# Side-chain replacements in a minibinder against bacterial tRNA-specific adenosine deaminase

A tyrosine on a β-strand of the target, a bacterial tRNA-specific adenosine deaminase, lay at the centre of the site, where a strand, a loop and a helix of a 65-residue minibinder converged.

Target sequence: MRLTPMEIALLEAQSAKKQAEIPVGAVITHGKTIIARAGNYIKTPYDPTGHAEMRVIRIACQIFKSERIPECDLYVTLEPCAMCAAAISFARIRNLYYATQDSKGGAIEHGPRFYQQPTCHHRPNVYSGFKEREATLLLKDFFSQKRRKK

Starting binder sequence: QDFSNVKIVERNEPFDAKDAVKHLVEVLMTMDPDMTEKEARKIAKKAVKKYLKRHGDKRVKVKLN

This is the structural model for those sequences.
Amino acid sequence: MRLTPMEIALLEAQSAKKQAEIPVGAVITHGKTIIARAGNYIKTPYDPTGHAEMRVIRIACQIFKSERIPECDLYVTLEPCAMCAAAISFARIRNLYYATQDSKGGAIEHGPRFYQQPTCHHRPNVYSGFKEREATLLLKDFFSQKRRKK
Amino acid sequence: QDFSNVKIVERNEPFDAKDAVKHLVEVLMTMDPDMTEKEARKIAKKAVKKYLKRHGDKRVKVKLN
């Protein structure tokens, strides 16, 4: 594998940007193998749940024919929202890596802090800061371009 | 690449600092194939130390309950 999983997630984020989606990308690995990769796909299918994390979880669960994938790791370019944090818990994902924080919509270090809640029975180990600058710039560029079109 | 912002956000209980260092070393070397184990361990130990500082007193109280 020439690229790291977070670098692949960033490529998925860039691909989402080209489709006018918020540039968030995700990858699921099993060991050194890439199982699934996807970007946000919300506006095109009119699917409010079409977050990159949800897409890769669905793909990986179909590949393993299981609703639980406890030996898998998830890489995502932006701090997961509450929906995705819960989905990651339900899938029993082992490790979660995210690149940059989301003070507005993130649910790990912000908002509900989902993995600190007493009704969360399984949580991943969570790490952040990998490719943080690159993920942040991509989001800033996307939202800056939208303002300039007006 | 700048790994100074790498952070342990959450780890399962009970927290095992040695295991956390070992795991983060593996992650760092995966994310940067040119990083030596010595460099990765230095970064990982710093991240573990910061995590314990943020959670030390609170985590002890949680464990006792």

This tyrosine, Y127, was flanked by target V126 and S128, whose backbones paired with the binder's first strand. The binder's first helix covered target Y75, Y97, Y127 and F130. All structures and binding effects here were computed, and only experiments could confirm them.

## K to Y at position 7

Binder K7, in the first strand, formed a salt bridge with target E109 and paired with the S128 backbone. Replacing it with tyrosine left the ranking essentially unchanged, and K7 was kept. The tyrosine preserved the pairing, lay against target E109 and S128, and hydrogen-bonded to Q101 and E109. These gains may have offset the loss of the salt bridge and of binder N5's hydrogen bond to target E132.

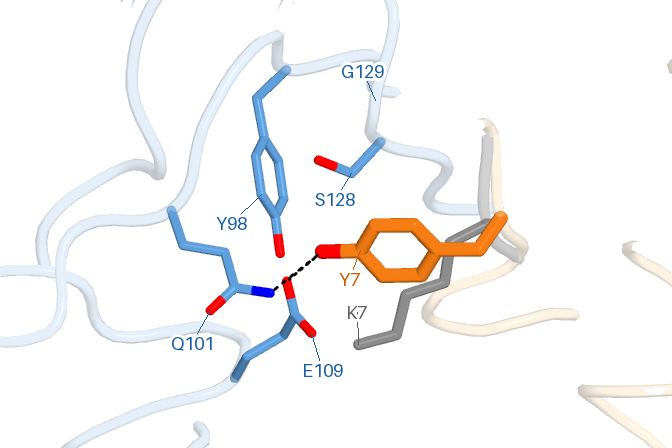
K to Y at position 7 near target Q101, E109 and S128, with the old side chain gray, the new one orange and target residues blue. Only one of the repeated predictions is pictured each time, with dashes for its possible hydrogen bonds; some don't hold up in repeat predictions, and the text doesn't count them.

## V to R at position 9 and H to F at position 23

Binder V9, in the strand, contacted target E109, V126 and Y127, while H23, in the first helix, hydrogen-bonded to target Y97 and rested on Y127. The variant ranked far worse. It could not be placed reliably on the target, so its contacts offered no explanation.

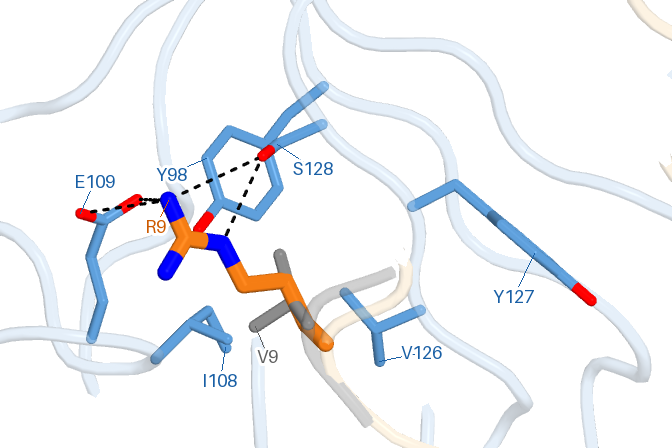
V to R at position 9, with target Y98, E109 and Y127.

## E to Q at position 10

Binder strand residue E10 made a salt bridge with target R123 and paired with V126. The predicted effect of glutamine was positive, and this variant became the working design. Q10 kept the pairing, packed against target Y115, R123 and V126, and hydrogen-bonded to the P124 backbone. Broader packing apparently mattered more here than complementary charge.

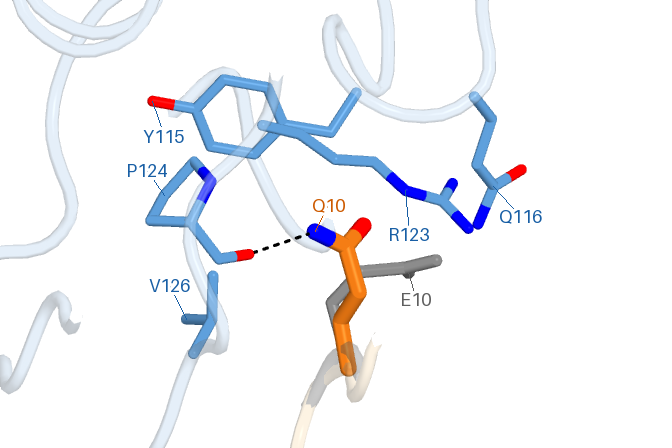
E to Q at position 10, with target Y115, R123, P124 and V126.

## N to Q at position 12 and H to F at position 23

Binder loop residue N12 hydrogen-bonded to the target R123 backbone and, through its own backbone, to N125. Binder H23 bonded to target Y97. Together, the replacements were predicted to diminish binding. Q12 retained the loop's bonds, whereas F23 lay against target N95 and Y127 without bonding to Y97, a plausible cost of a nonpolar ring.

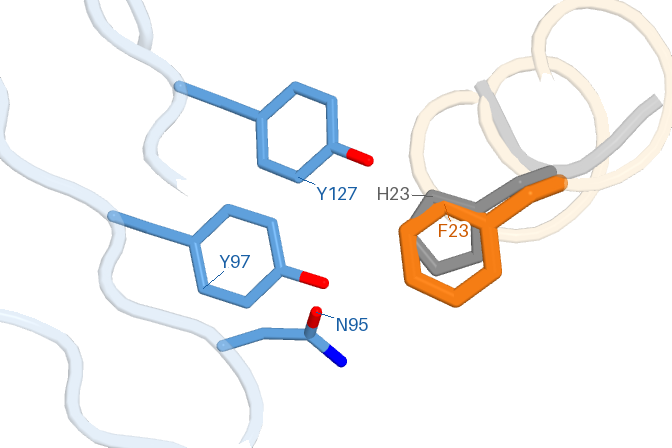
H to F at position 23, with target N95, Y97 and Y127.

## N to Q at position 12

The replacement of binder N12, which bonded to target R123 and N125, was next made alone. Its predicted effect was neutral, and it was not adopted. Glutamine made the same bonds, pointing to F23 as the likely liability in the preceding variant.

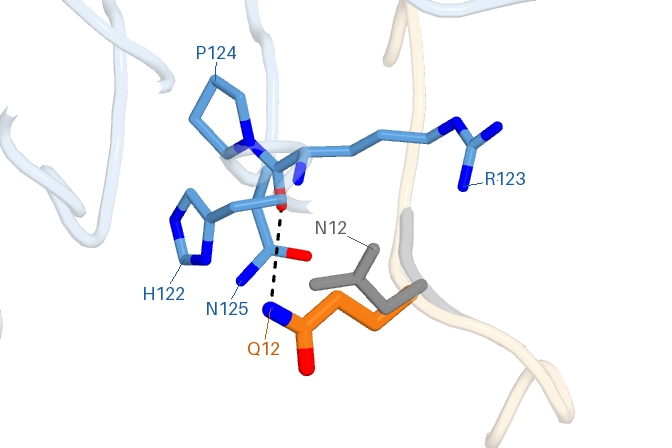
N to Q at position 12, with target R123 and N125.

## N to P at position 12 and E to Q at position 39

Binder N12 again started with its bonds to target R123 and N125, while E39, in the second helix, had no persistent target contact. The variant ranked better, and both replacements were carried forward. P12 only grazed target N125, Q39 still made no lasting contact, and binder H23 lost its bond to target Y97. The contacts did not explain the gain. Proline may have stiffened the loop, but neither replacement was tested alone.

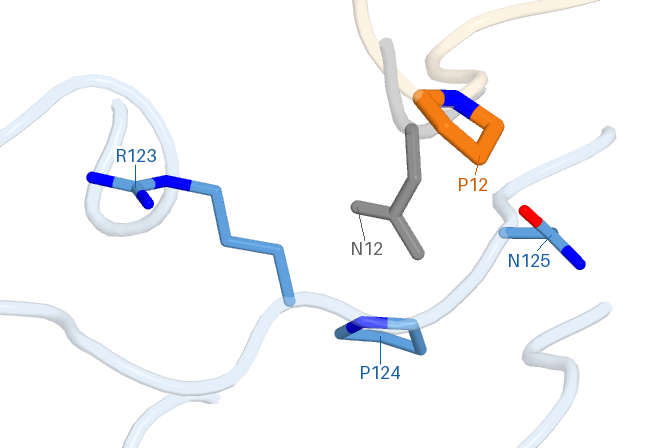
N to P at position 12, with target R123, P124 and N125.

## K to L at position 7 and M to F at position 31

Binder K7 formed its salt bridge with target E109, and M31, in the first helix, lay among target Y75, Y97 and F130. This pair of replacements was predicted to destabilize the complex. L7 kept only the backbone pairing with target S128, while F31 met the same rings as methionine. The missing charge or the more rigid side chain could have been responsible.

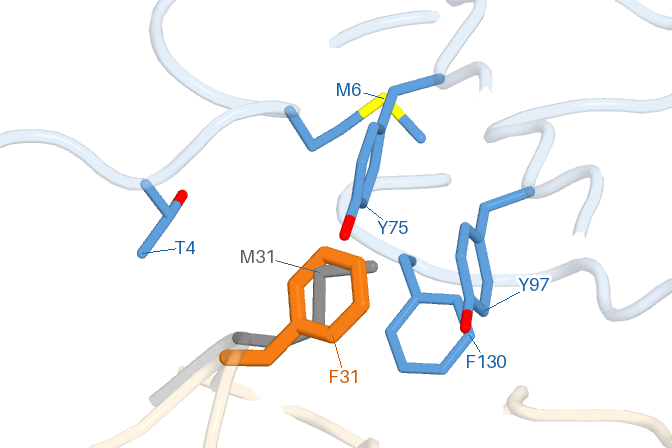
M to F at position 31, with target Y75, Y97 and F130.

## L to K at position 28

Binder L28, in the first helix, made only glancing contact with target F130. Lysine was predicted to be highly damaging. Its own contact remained marginal, but binder F3 lost its packing against target F130. The leucine may have supported the binder's hydrophobic core, where a charge would be costly.

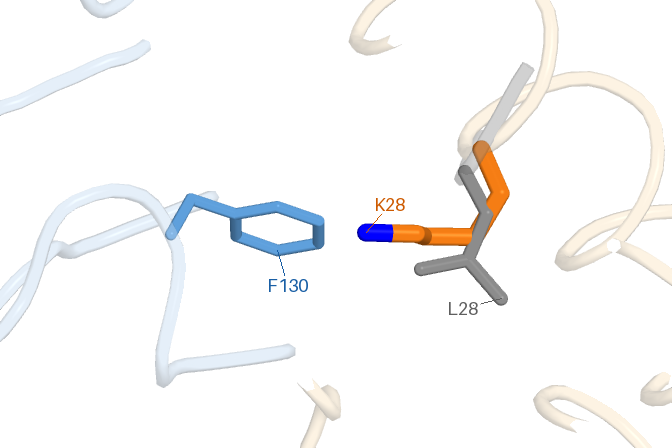
L to K at position 28, with target F130.

## I to L at position 8

Binder I8 rested on target Y127 from the first strand. The leucine variant ranked worse. It touched the same ring, so the contacts gave no clear reason, although β-branched residues such as isoleucine generally favor strands more than leucine does.

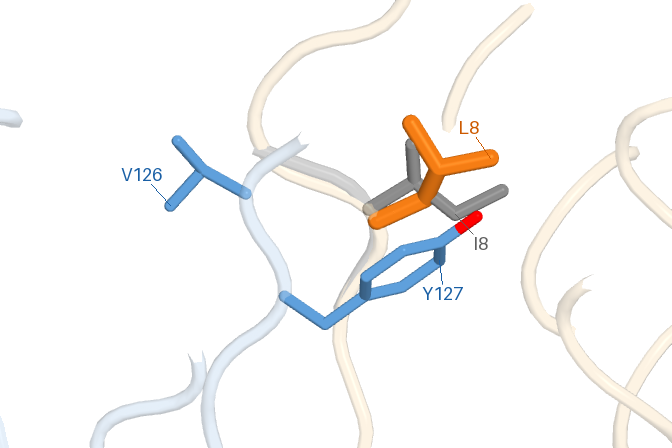
I to L at position 8, with target V126 and Y127.

## V to H at position 9 and Q to V at position 10

In the binder strand, V9 contacted target E109, V126 and Y127, and Q10 contacted target Y115, R123, P124 and V126. The combination was predicted to boost binding and became the working design. H9 added hydrogen bonds to target Y98 and S128 and packing against Y98 and I108. V10 gave up the P124 bond but kept the packing, and binder R11 gained bonds to target R123 and N125. Histidine's polar ring and valine's strand preference may both have helped, but their contributions were not separated.

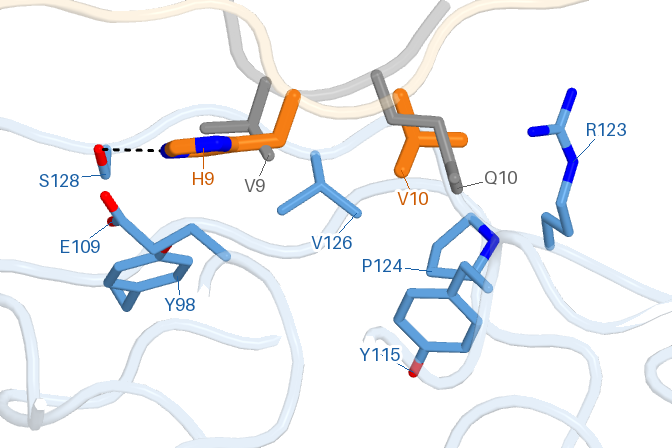
V to H at position 9 and Q to V at position 10, with target Y98, Y115, V126 and S128.

## L to A at position 24 and M to P at position 31

From the binder's first helix, L24 touched target Y127, and M31 touched target Y75, Y97 and F130. The predicted effect was strongly negative, and no dependable binding geometry emerged. Alanine removes hydrophobic bulk and proline disrupts helical hydrogen bonding, so either could have unsettled the helix.

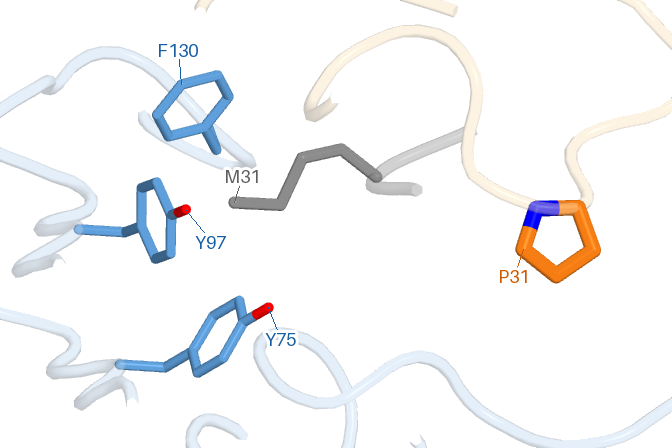
M to P at position 31, overlaid on the earlier design's pose, with target Y75, Y97 and F130.

## F to I at position 3 and K to E at position 7

Binder F3, in the N-terminal loop, lay against target F130, while K7 paired its charge with target E109. These replacements were predicted to diminish binding sharply. I3 scarcely reached F130, the salt bridge disappeared, and binder N5, H9 and R11 also lost contacts. Repulsion between binder E7 and target E109 may have compounded the reduced packing.

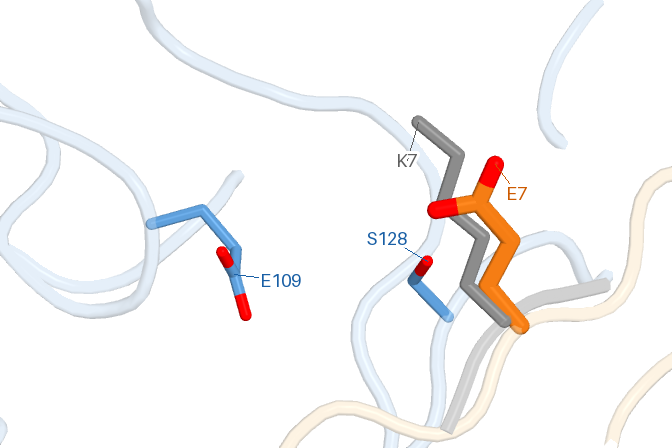
K to E at position 7, with target E109 and S128.

## V to L at position 27 and T to S at position 30

In the binder's first helix, V27 sat against target Y97 and F130, and T30 brushed target T4 and Y75. The variant ranked much worse. L27 reached the same rings, but binder M31 lost contact with target Y97, and binder R11 and H23 lost interactions with target N125. The longer leucine may have shifted the helix, although a role for S30 could not be excluded.

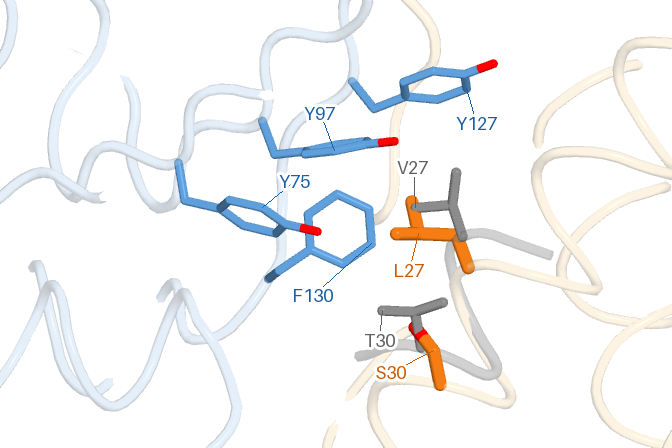
V to L at position 27 and T to S at position 30, with target Y75, Y97 and F130.

## I to W at position 8 and P to S at position 33

Binder I8 contacted target Y127, and loop residue P33 lightly touched target T4. The pair was predicted to be severely damaging, and the binder's placement became uncertain. Tryptophan may have been too bulky beside Y127, or serine may have loosened the loop.

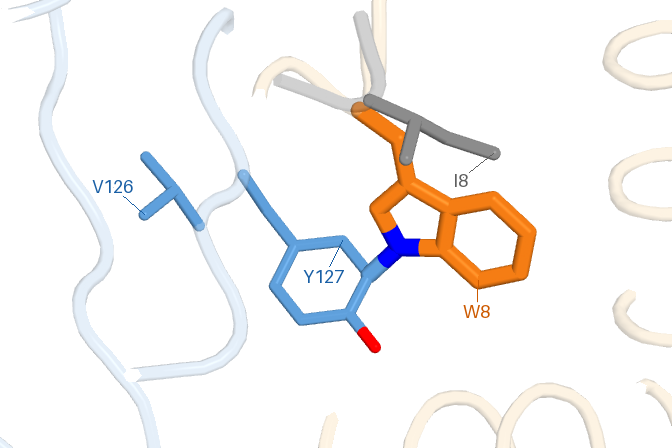
I to W at position 8, with target V126 and Y127.

## V to I at position 27 and M to F at position 31

Binder V27 and M31 shared target Y97 and F130, with M31 also reaching Y75. Enlarging both was predicted to destabilize the complex substantially. Those contacts persisted and I27 added target Y127, but binder R11 lost its bonds to target R123 and N125, and binder H23 no longer touched N125. Extra bulk under the helix may have disturbed the neighboring polar contacts.

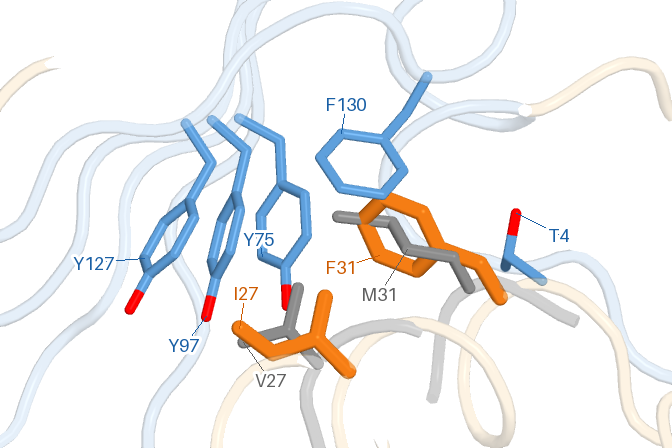
V to I at position 27 and M to F at position 31, with target Y75, Y97, Y127 and F130.

## H to I at position 23 and M to I at position 31

Binder H23 now lay against target N125 and Y127 and hydrogen-bonded to the latter, while M31 covered target Y75, Y97 and F130. With isoleucine at both positions, the design ranked far worse and yielded no trustworthy arrangement. Isoleucine's lack of a polar group and its branching near the helical backbone were possible causes.

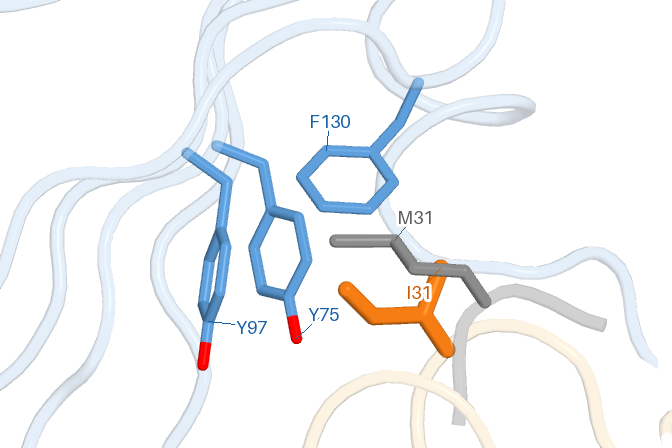
M to I at position 31, with target Y75, Y97 and F130.

## R to Q at position 11

Binder loop residue R11 hydrogen-bonded to target N125 and Y127, packed against N125, and bonded through its backbone to R123. Glutamine had a large negative predicted effect. It kept the R123 and Y127 bonds but lost N125. Binder H23 also changed partners, and binder K7 lost its salt bridge, suggesting that the long arginine helped organize the wider interface.

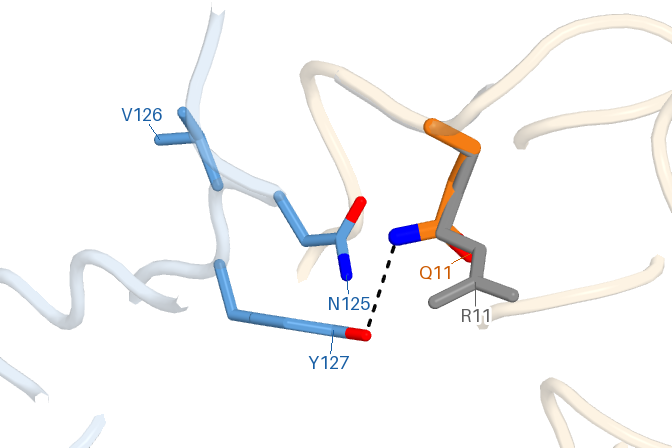
R to Q at position 11, with target N125 and Y127.

## V to P at position 10 and R to P at position 11

Binder V10 paired with the backbone of target V126, and R11 engaged target R123, N125 and Y127. The prolines were predicted to diminish binding greatly, leaving no credible model of the complex. Proline lacks a backbone amide hydrogen and fits poorly in strands, so the pairing was probably disrupted.

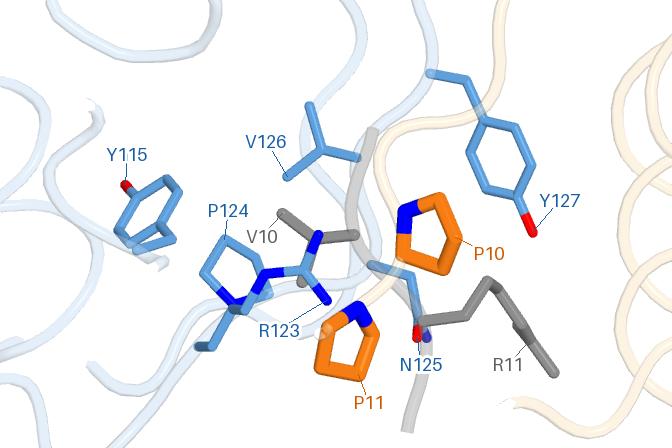
V to P at position 10 and R to P at position 11, with target R123, N125, V126 and Y127.

## R to A at position 11 and P to K at position 12

Binder R11 bonded to target R123, N125 and Y127, whereas P12 only skimmed R123 and N125. This variant ranked worse. A11 retained just a faint contact with N125, and a new bond from the K12 backbone to that target residue apparently fell short of compensating.

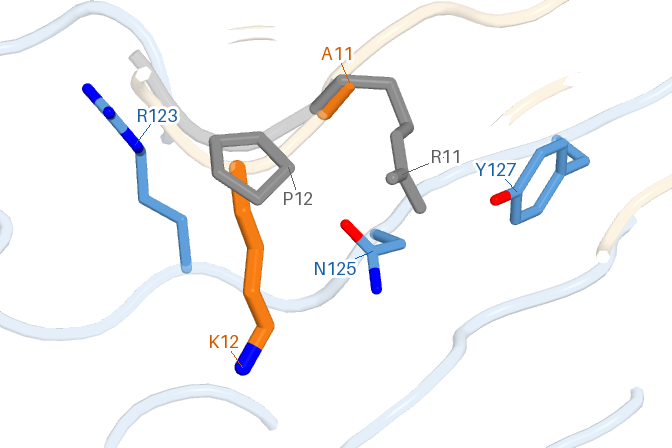
R to A at position 11 and P to K at position 12, with target R123, N125 and Y127.

## The final design

The best design was the working design established by the paired replacements at positions 9 and 10, and it ranked far better than the start. Overall, it carried V to H at position 9, E to V at position 10, N to P at position 12 and E to Q at position 39.

Final binder sequence: QDFSNVKIHVRPEPFDAKDAVKHLVEVLMTMDPDMTEKQARKIAKKAVKKYLKRHGDKRVKVKLN

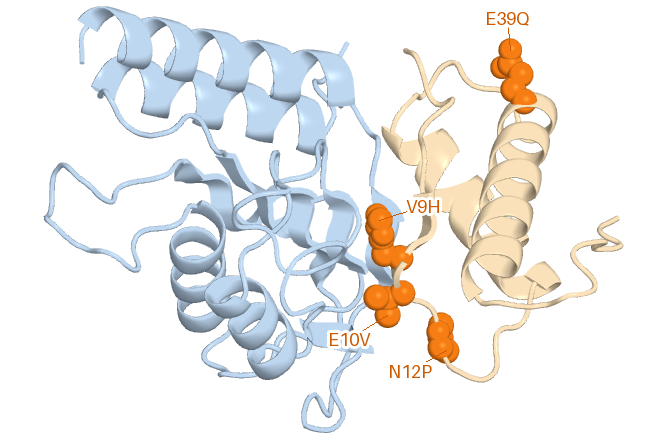
The final complex, with the target pale blue, the binder pale orange and side chains that differ from the start as orange spheres.

## What the target wants from a binder

The predictions favored a binder strand paired with target V126 and S128. Along it, they favored a partner for target E109 at position 7 (lysine, or equally tyrosine), isoleucine at 8 against target Y127, and histidine at 9 together with an uncharged residue at 10 that packed against target Y115, R123 and V126. In the following loop, arginine at 11 was preferred for reaching target N125 and Y127, while the hydrogen bonds of position 12 appeared dispensable.

Over the target's aromatic surface of Y75, Y97, Y127 and F130, the best-ranked binder kept aromatic F3, polar H23 and hydrophobic L24, V27 and M31, with L28 probably supporting the fold. The predictions argued against a positive charge at 28 and a shorter side chain at 11. They also disfavored extra bulk at 8, 27 or 31, an acid at 7, a nonpolar residue at 23, and proline in the strand or helix, although that evidence came from paired replacements.